# Substitutions in an antibody Fv against a putative signal transducing protein

The target was a putative signal transducing protein from Alphaproteobacteria.

Target sequence: MKEVLRTNDPVRLSYAQSLLNDAGIEGVVLDEGMSTLYGGGLPFIKRRLMVVDEDEAEALRLLAEALPEEE

Starting Fv, numbered sequentially along its heavy (H:) and light (L:) chains: VH: DVQLQESGPGLVKPSQSLSLTCSVTGYSITGGSYWSWIRQFPGNKLEWMGYIKYDGSTEFNPSLKSRFSITRDTSKNQFFLKLNSVTTEDTATYYCTRLDFRFDIMKFWGQGTSVTVSS VL: DIQLTQTTSSLSASLGDRVTISCRASQDIGDELNWYQQKPDGTVKLLIYYASNLQSGVPSRFTASGSGRDYSLAISNLEQEDIATYFCQQDFTLPRTFGGGTKLEIK

A model of the two together, with the target as the first chain:
């Protein structure tokens, strides 16, 4: 499995999942929990969007194109 | 290519407000990225000040409290820093940055602009 | 806030050398540490993201490792262009924080 996005932004995650689904790519979301024992600040709770190795290149391409406002 | 350029006054008097502009070319600030301000004090210490998201919402370093704001003008593709009630401790080089969409890392940096707070 | 300590503030080496720059976090931050290069003219460039991932366009002589609290950046086969200050930075908690920097000079 390869990581193609890591974000604490639920809108970004939902958008990325929708793009992968539309392209027939299965994405798996892994939660990356914070250490809960001790810390000085508010931890980021990030989610990791994972694809199978074979889909990485296409997924990264689709996520780059999915930023058309970035053009 | 994405380019960021800081601009604004190099000298500000204590108790006044500091205002800086980040002009962005090659990428829309309403795209999927976050946009941040970083400052570097004399002696090299870097401080993350905060960011504005593609939707206009913001998150700030708590150490700046209510003194600091980030706004934007989407028609000019610019975002702005305002820091109120400055002191000599706000003397720094100020950078604007774009965070990468996929990984939220400060990948793209402006050249930096030097600001001195002095009587 | 998470403190990042780069205990070596200045470091001299010769062309072709290998150097290692250390960064220690005040708590476990997993893999959420990045490395930046700041050239003498003030320009800043991302080198490494999430502990060990080499940013596109960065020479492969830059490598990094670490987890938990301890991280390092290694530069092999030093070149003149590597004269810079190197900063670590964490993304684990707000506020994002930086190490104090390590200035590399070529003698």
């Amino acid at each position: 499995m390869k990581e193609v996005l890591r974000t604490n932004d639920p809108v970004r995650l939902s958008y990325a999942q929708s793009l992968l689904n539309d392209a027939g790519i299965e994405g798996v979301v892994l939660d990356e929990g914070m250490s809960t024992l001790y810390g000085g600040g508010l931890p980021f709770i990030k989610r990791r969007l994972m694809v199978v190795d074979e889909d990485e290149a296409e997924a990264l391409r689709l996520l780059a194109e999915a930023l058309p406002e970035e053009e | 290519d994405v380019q960021l350029q800081e601009s604004g006054p190099g000298l500000v008097k204590p108790s006044q407000s500091l205002s800086l502009t980040c002009s962005v070319t090659g990428y829309s600030i309403t795209g999927g990225s976050y946009w941040s301000w970083i400052r570097q004090f004399p002696g090299n210490k870097l401080e993350w000040m905060g960011y504005i998201k593609y939707d206009g919402s913001t998150e700030f370093n708590p150490s700046l409290k209510s003194r600091f704001s980030i706004t934007r003008d989407t028609s000019k593709n610019q975002f702005f820093l305002k820091l109120n009630s400055v002191t000599t401790e706000d003397t720094a080089t100020y950078y604007c940055t774009r965070l990468d969409f996929r990984f939220d890392i400060m990948k793209f940096w402006g050249q930096g602009t030097s600001v001195t707070v002095s009587s | 806030d998470i403190q990042l300590t780069q205990t070596t503030s200045s470091l001299s080496a010769s062309l072709g050398d290998r150097v290692t720059i250390s960064c220690r976090a005040s708590q476990d931050i997993g893999d959420e540490l990045n490395w930046y290069q700041q050239k003498p003219d003030g320009t800043v460039k991302l080198l490494i993201y999430y502990a060990s991932n080499l940013q596109s366009g960065v020479p492969s002589r830059f490598t990094a490792s670490g987890s938990g609290r301890d991280y390092s950046l290694a530069i092999s086969n030093l070149e003149q262009e590597d004269i810079a200050t190197y900063f670590c930075q964490q993304d684990f908690t707000l506020p994002r924080t930086f190490g104090g920097g390590t200035k590399l000079e070529i003698k």

Every structure and binding effect described here was computed rather than measured.

## The heavy-chain loops

The model indicated that changing H:Phe103 to Glu greatly weakened the interface relative to the starting design, which remained the baseline. In CDR-H3, the phenylalanine had rested against target Glu3, Val4, Leu5 and Arg6, whereas the glutamate variant could not be placed reliably on the target. The substitution probably removed useful nonpolar packing while bringing a negative charge near Glu3.

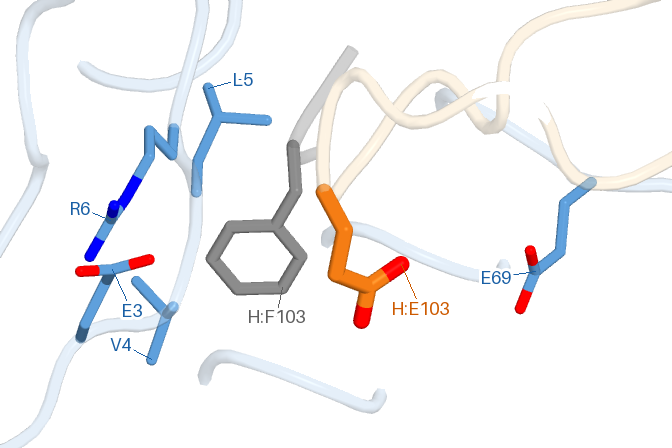
H:Phe103 to Glu, with the old side chain in gray, the new one in orange, and target Glu3, Val4, Leu5, Arg6 and Glu69 in blue. Each close-up shows one of several predicted models, with close polar atoms joined by dashes; only those that persist from model to model count as bonds in the text.

When the binder was altered by H:Ser33 to His, it was predicted to bind far less strongly. This CDR-H1 serine had only grazed target Arg12, yet histidine left the complex without a dependable structure. So light a contact did not explain the loss, although the site may have lacked room for a ring.

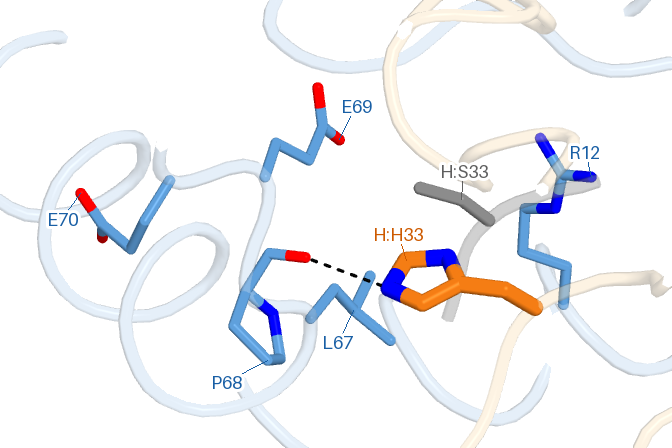
H:Ser33 to His, shown with target Arg12 and Leu67 through Glu70.

## The light-chain side of the interface

After L:Arg96 to Leu, the modelled binder held the target much more loosely than the baseline did. The arginine, in CDR-L3, had made no persistent contact with the target, and the variant had no trustworthy binding orientation. Any role for the arginine was therefore probably indirect, perhaps in supporting neighbouring loops.

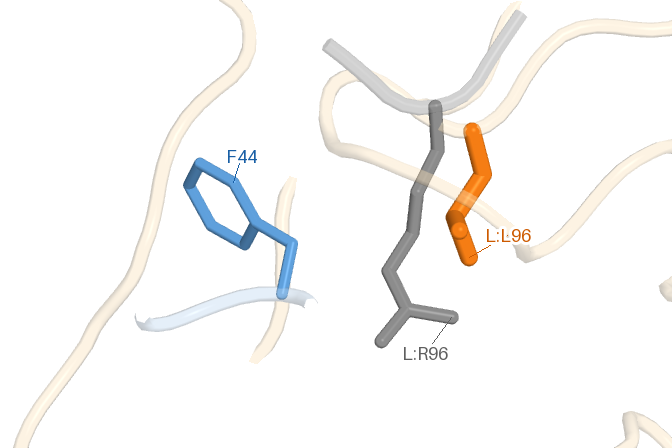
L:Arg96 to Leu, shown with target Phe44.

L:Arg96 to Trp was classified by the prediction as strongly affinity-reducing. Again there had been no lasting target contact to lose, and again no reliable complex emerged. Since neither an aliphatic nor an aromatic side chain could replace it, the arginine's charge or hydrogen-bonding ability may have mattered.

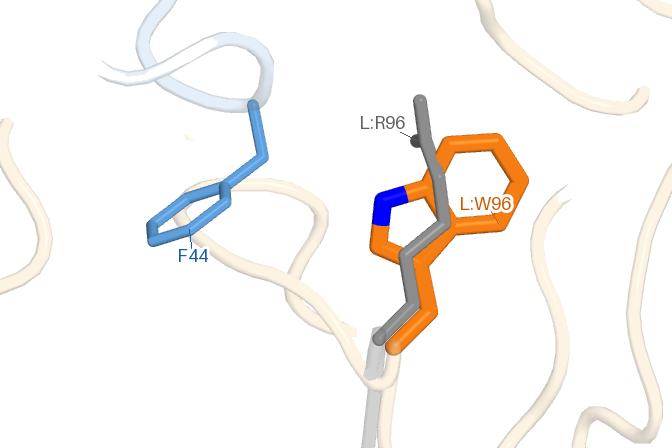
L:Arg96 to Trp, shown with target Phe44.

The L:Tyr50 to Phe variant was expected to bind more strongly, and it became the baseline. Either ring at this CDR-L2 position lay against target Arg6, so that packing did not require the hydroxyl. Elsewhere, H:Arg102 gained a hydrogen bond to the backbone of target Val4. Removing the hydroxyl may have let CDR-H3 settle more favorably against this target strand.

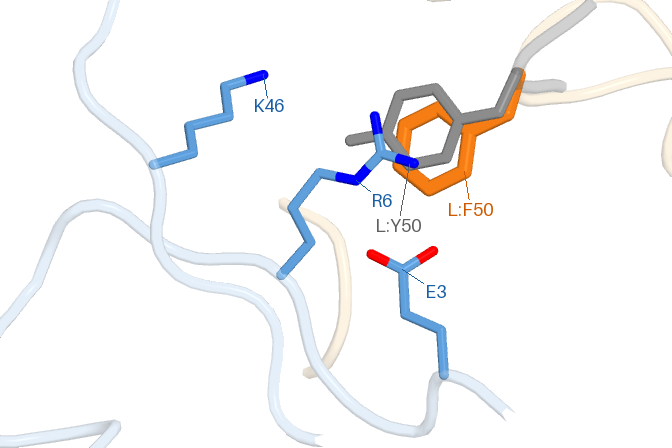
L:Tyr50 to Phe, shown with target Glu3, Arg6 and Lys46.

As a result of L:Pro95 to Thr, predicted affinity increased, and the substitution was carried forward alongside L:Phe50. Neither residue at this CDR-L3 position maintained contact with the target, and H:Arg102 lost its packing on target Leu5. The contacts did not account for the gain; one possibility was that removing the proline relaxed the loop.

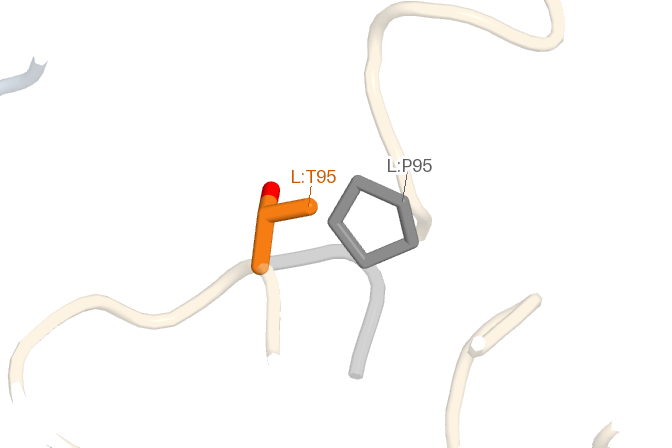
L:Pro95 to Thr, with no target residue near enough to be drawn.

## Around the target's C-terminal segment and first strand

According to the model, H:Gly31 to Ala left the interface about as strong as before, and the baseline stood. The CDR-H1 glycine had brushed target Leu67, Pro68 and Glu69, while alanine brushed only Pro68. H:Tyr34 gained packing on target Asp9, without evident benefit.

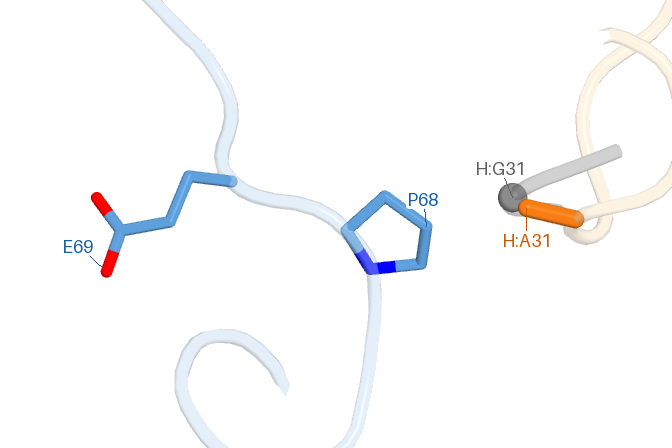
H:Gly31 to Ala, shown with target Pro68 and Glu69.

With H:Gly31 to Val, the binder was predicted to bind about as strongly as the baseline, so glycine stayed. Valine turned a glancing contact with target Leu67 into packing, and H:Tyr34 again packed on target Asp9, but L:Glu32 lost its packing against target Lys46. These changes may have offset one another, or the position may simply have contributed little.

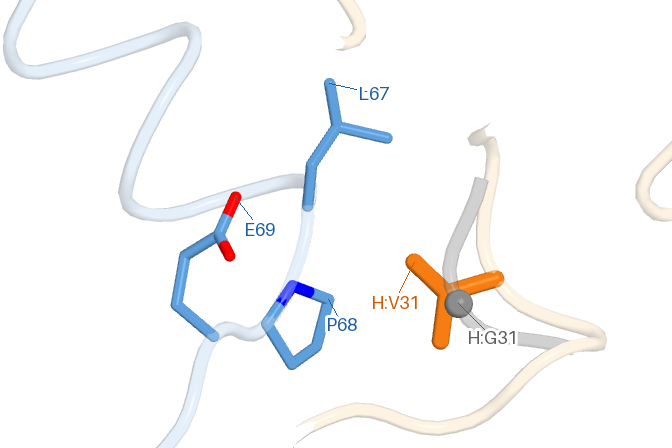
H:Gly31 to Val, shown with target Leu67, Pro68 and Glu69.

After the reversion L:Phe50 to Tyr, the computed hold on the target was looser than the baseline's, and phenylalanine was kept. The ring still met target Arg6, but H:Arg102 exchanged packing on target Val4 for packing on Leu5 and Leu63. Both directions of this substitution thus favored phenylalanine, and both suggested an indirect effect on the position of H:Arg102.

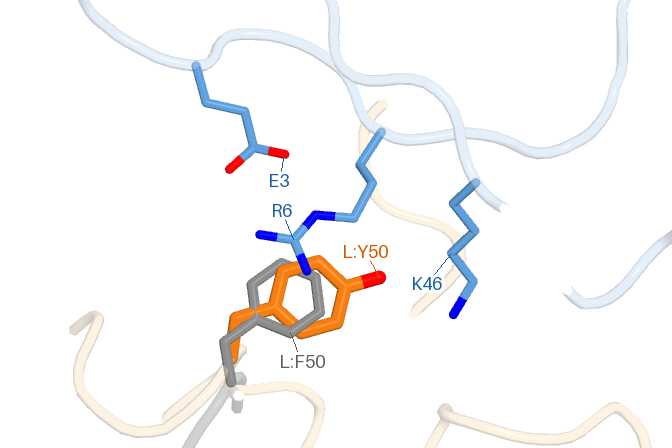
L:Phe50 to Tyr, shown with target Glu3, Arg6 and Lys46.

The prediction classed H:Phe101 to Gln as affinity-enhancing, and it joined L:Phe50 and L:Thr95 in the baseline. In CDR-H3, phenylalanine had packed against target Leu5, Arg12 and Leu67, with its backbone hydrogen-bonded to Arg12. Glutamine gave up Leu5 but kept the rest. It also hydrogen-bonded to the backbone of target Pro68 and engaged Glu69 through packing and a hydrogen bond from its own backbone.

Elsewhere, H:Val2 and H:Tyr27 gained packing on target Glu70, H:Tyr34 shifted its packing from target Arg12 to Asp9, and H:Arg102 stopped packing on target Val4 and Leu60. A flexible amide can donate hydrogen bonds that a phenyl ring cannot, which plausibly helped secure the target's acidic tail.

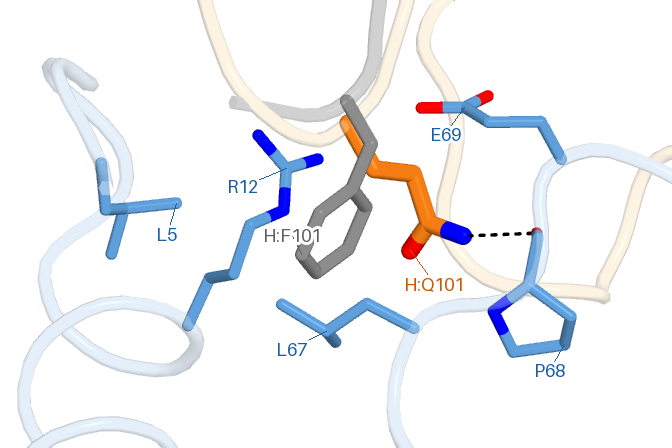
H:Phe101 to Gln, shown with target Leu5, Arg12, Leu67, Pro68 and Glu69.

The H:Tyr27 to Phe variant was expected to bind about as strongly as the baseline and was not adopted. The CDR-H1 ring still lay against target Glu69 and Glu70, but its hydrogen bond to the Pro68 backbone disappeared, while H:Arg102 regained packing on target Val4. The hydroxyl therefore appeared dispensable.

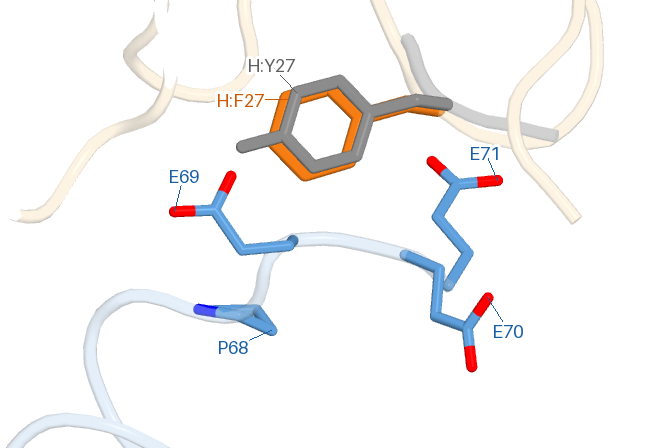
H:Tyr27 to Phe, shown with target Pro68 through Glu71.

## The Arg12 and Lys46 region and its flanks

As a result of H:Asp104 to Tyr, computed affinity fell sharply. This CDR-H3 aspartate had formed a salt bridge with target Arg12 and hydrogen bonds to Thr7 and the Asn8 backbone. It had also packed against target Thr7 and Lys46, with its own backbone hydrogen-bonded to Lys46. The tyrosine variant yielded no credible bound structure, probably because a bulky, neutral ring could not stand in for a compact carboxylate in this polar network.

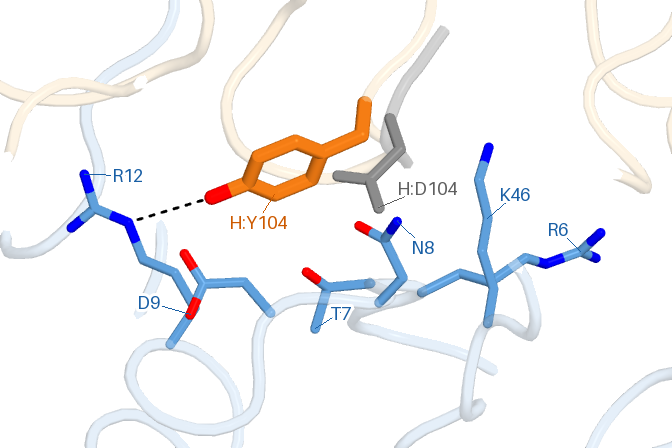
H:Asp104 to Tyr, shown with target Arg6 through Asp9, Arg12 and Lys46.

The model found that L:Phe92 to Leu left the strength of the interface essentially intact, and the baseline was retained. In CDR-L3, phenylalanine had skimmed target Phe44, whereas leucine packed against target Tyr38. H:Arg102 also gained packing on target Val4. Either hydrophobic side chain seemed acceptable here.

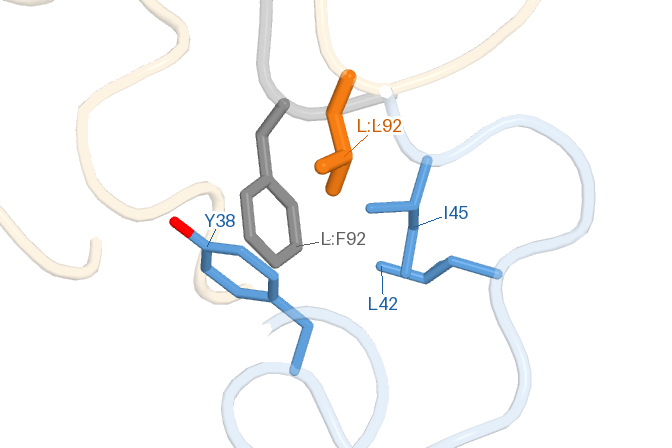
L:Phe92 to Leu, shown with target Tyr38, Leu42 and Ile45.

When the binder carried H:Gly32 to Asn, it was predicted to bind less strongly. Asparagine preserved the hydrogen bond from this CDR-H1 backbone to target Arg12, and added packing and a side-chain hydrogen bond to the same residue. However, H:Gln101 lost its packing on Arg12 while gaining a hydrogen bond to the target Leu67 backbone. The new side chain may have disturbed a better arrangement around Arg12, or strained a backbone suited to glycine.

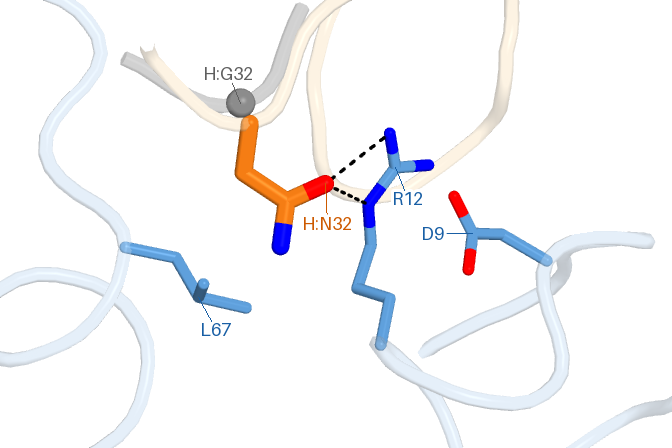
H:Gly32 to Asn, shown with target Asp9, Arg12 and Leu67.

After H:Arg102 to Phe, the modelled binder gripped the target far more loosely than the baseline did. This CDR-H3 position kept its packing on target Leu5 and its main-chain pairing with Arg6, and the ring reached Leu63, Ala64 and Leu67. Lost were the arginine's hydrogen bond to the target Val4 backbone and the bond from its own backbone to Glu69.

The neighbours shifted too. H:Phe103 gained packing on target Glu3 and Val4 but lost its backbone hydrogen bond to Lys46. H:Gln101 no longer packed on target Arg12, nor H:Asp104 on target Thr7, and L:Glu32 approached the like-charged target Glu32. The added hydrophobic contact apparently could not repay the disruption of the surrounding interactions.

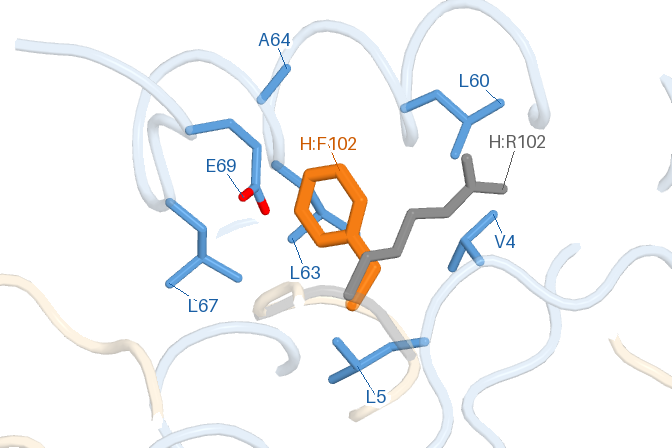
H:Arg102 to Phe, shown with target Val4, Leu5, Leu60, Leu63, Ala64, Leu67 and Glu69.

## Along CDR-H1

H:Ser28 to Gln was classified as affinity-neutral in the prediction and was not carried forward. Serine and glutamine each made only glancing contact with target Glu71, so the longer side chain found no new partner.

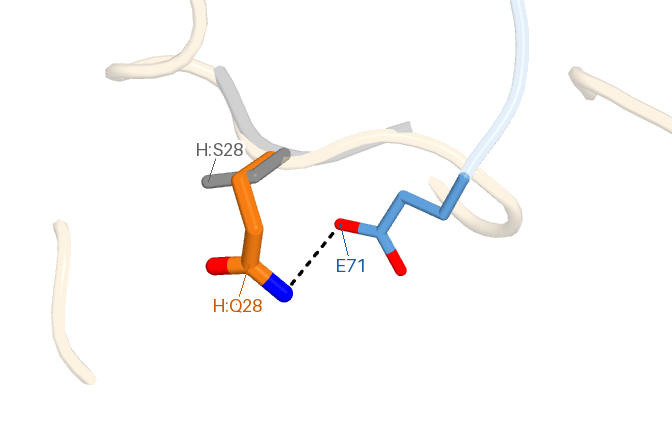
H:Ser28 to Gln, shown with target Glu71.

The H:Tyr34 to Trp variant was expected to bind much as the baseline did, and tyrosine stayed. Tryptophan retained the hydrogen bonding and packing with target Asp9 and added packing on Asn8, while H:Arg102 gained packing on target Val4. Either aromatic hydrogen-bond donor appeared to satisfy Asp9.

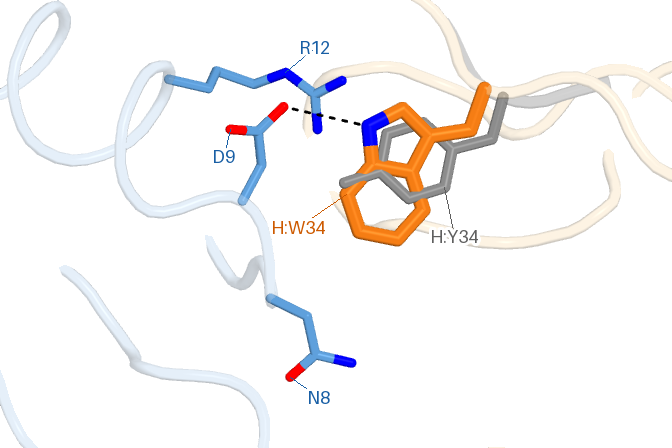
H:Tyr34 to Trp, shown with target Asn8, Asp9 and Arg12.

Following H:Gly26 to Tyr, predicted affinity held roughly steady, leaving the baseline unchanged. Glycine had formed a main-chain hydrogen bond with the backbone of target Glu71, a residue that tyrosine scarcely reached. H:Tyr27 gained packing on Glu71, and H:Val2 lost its packing on target Glu70. The tip of the tail may have been flexible enough to rearrange at little cost.

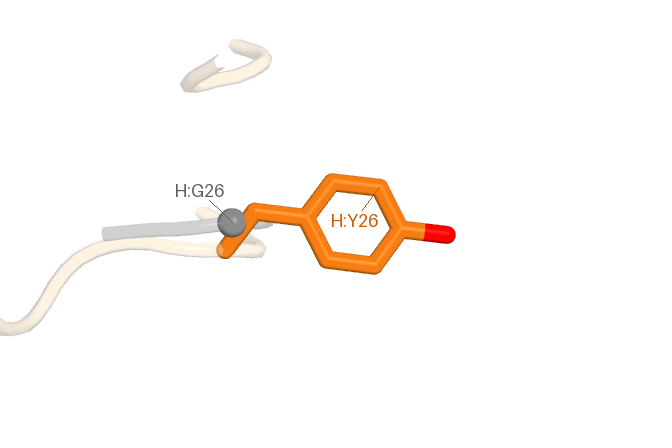
H:Gly26 to Tyr, with no target residue near enough to be drawn.

## What the target asked of a binder

The best design combined L:Tyr50 to Phe, L:Pro95 to Thr and H:Phe101 to Gln. It was predicted to bind far better than the starting Fv, and its interface was modelled with confidence.

Final sequence: VH: DVQLQESGPGLVKPSQSLSLTCSVTGYSITGGSYWSWIRQFPGNKLEWMGYIKYDGSTEFNPSLKSRFSITRDTSKNQFFLKLNSVTTEDTATYYCTRLDQRFDIMKFWGQGTSVTVSS VL: DIQLTQTTSSLSASLGDRVTISCRASQDIGDELNWYQQKPDGTVKLLIYFASNLQSGVPSRFTASGSGRDYSLAISNLEQEDIATYFCQQDFTLTRTFGGGTKLEIK

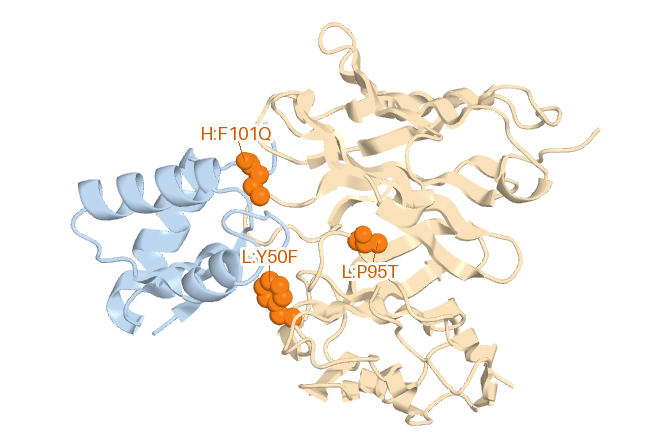
The final complex, with the target in pale blue, the binder in pale orange and the side chains that differed from the start as orange spheres.

The predictions favored an interface centred on CDR-H3, with a distinct chemistry at each position. H:Gln101 supplied an amide facing the target's tail, H:Arg102 a long hydrogen-bond donor for the Val4 backbone, H:Phe103 a ring against Leu5 and Arg6, and H:Asp104 a small acid for Thr7, Asn8 and Arg12.

Around this core, the models preferred a ring without a hydroxyl at L:50 against target Arg6 and, for reasons the contacts left unclear, threonine over proline at L:95. Aromatic donors at H:34 and H:54 met target Asp9. L:Asp31, L:Glu32 and L:Asp91 complemented the positive charges of target Arg6 and Lys46, and H:Arg98 paired with target Glu69, although neither these charged residues nor H:Tyr54 were varied. The substitutions tried at H:26, H:27, H:28, H:31, H:34 and L:92 were tolerated without gain.

The predictions argued against the larger side chains tried at H:Gly32 and H:Ser33, an acid at H:103, aromatic replacements for H:Arg102 or H:Asp104, and hydrophobic replacements for L:Arg96. Overall, they favored preserving the arrangement around target Arg6, Arg12 and Lys46 over adding contacts that disturbed it.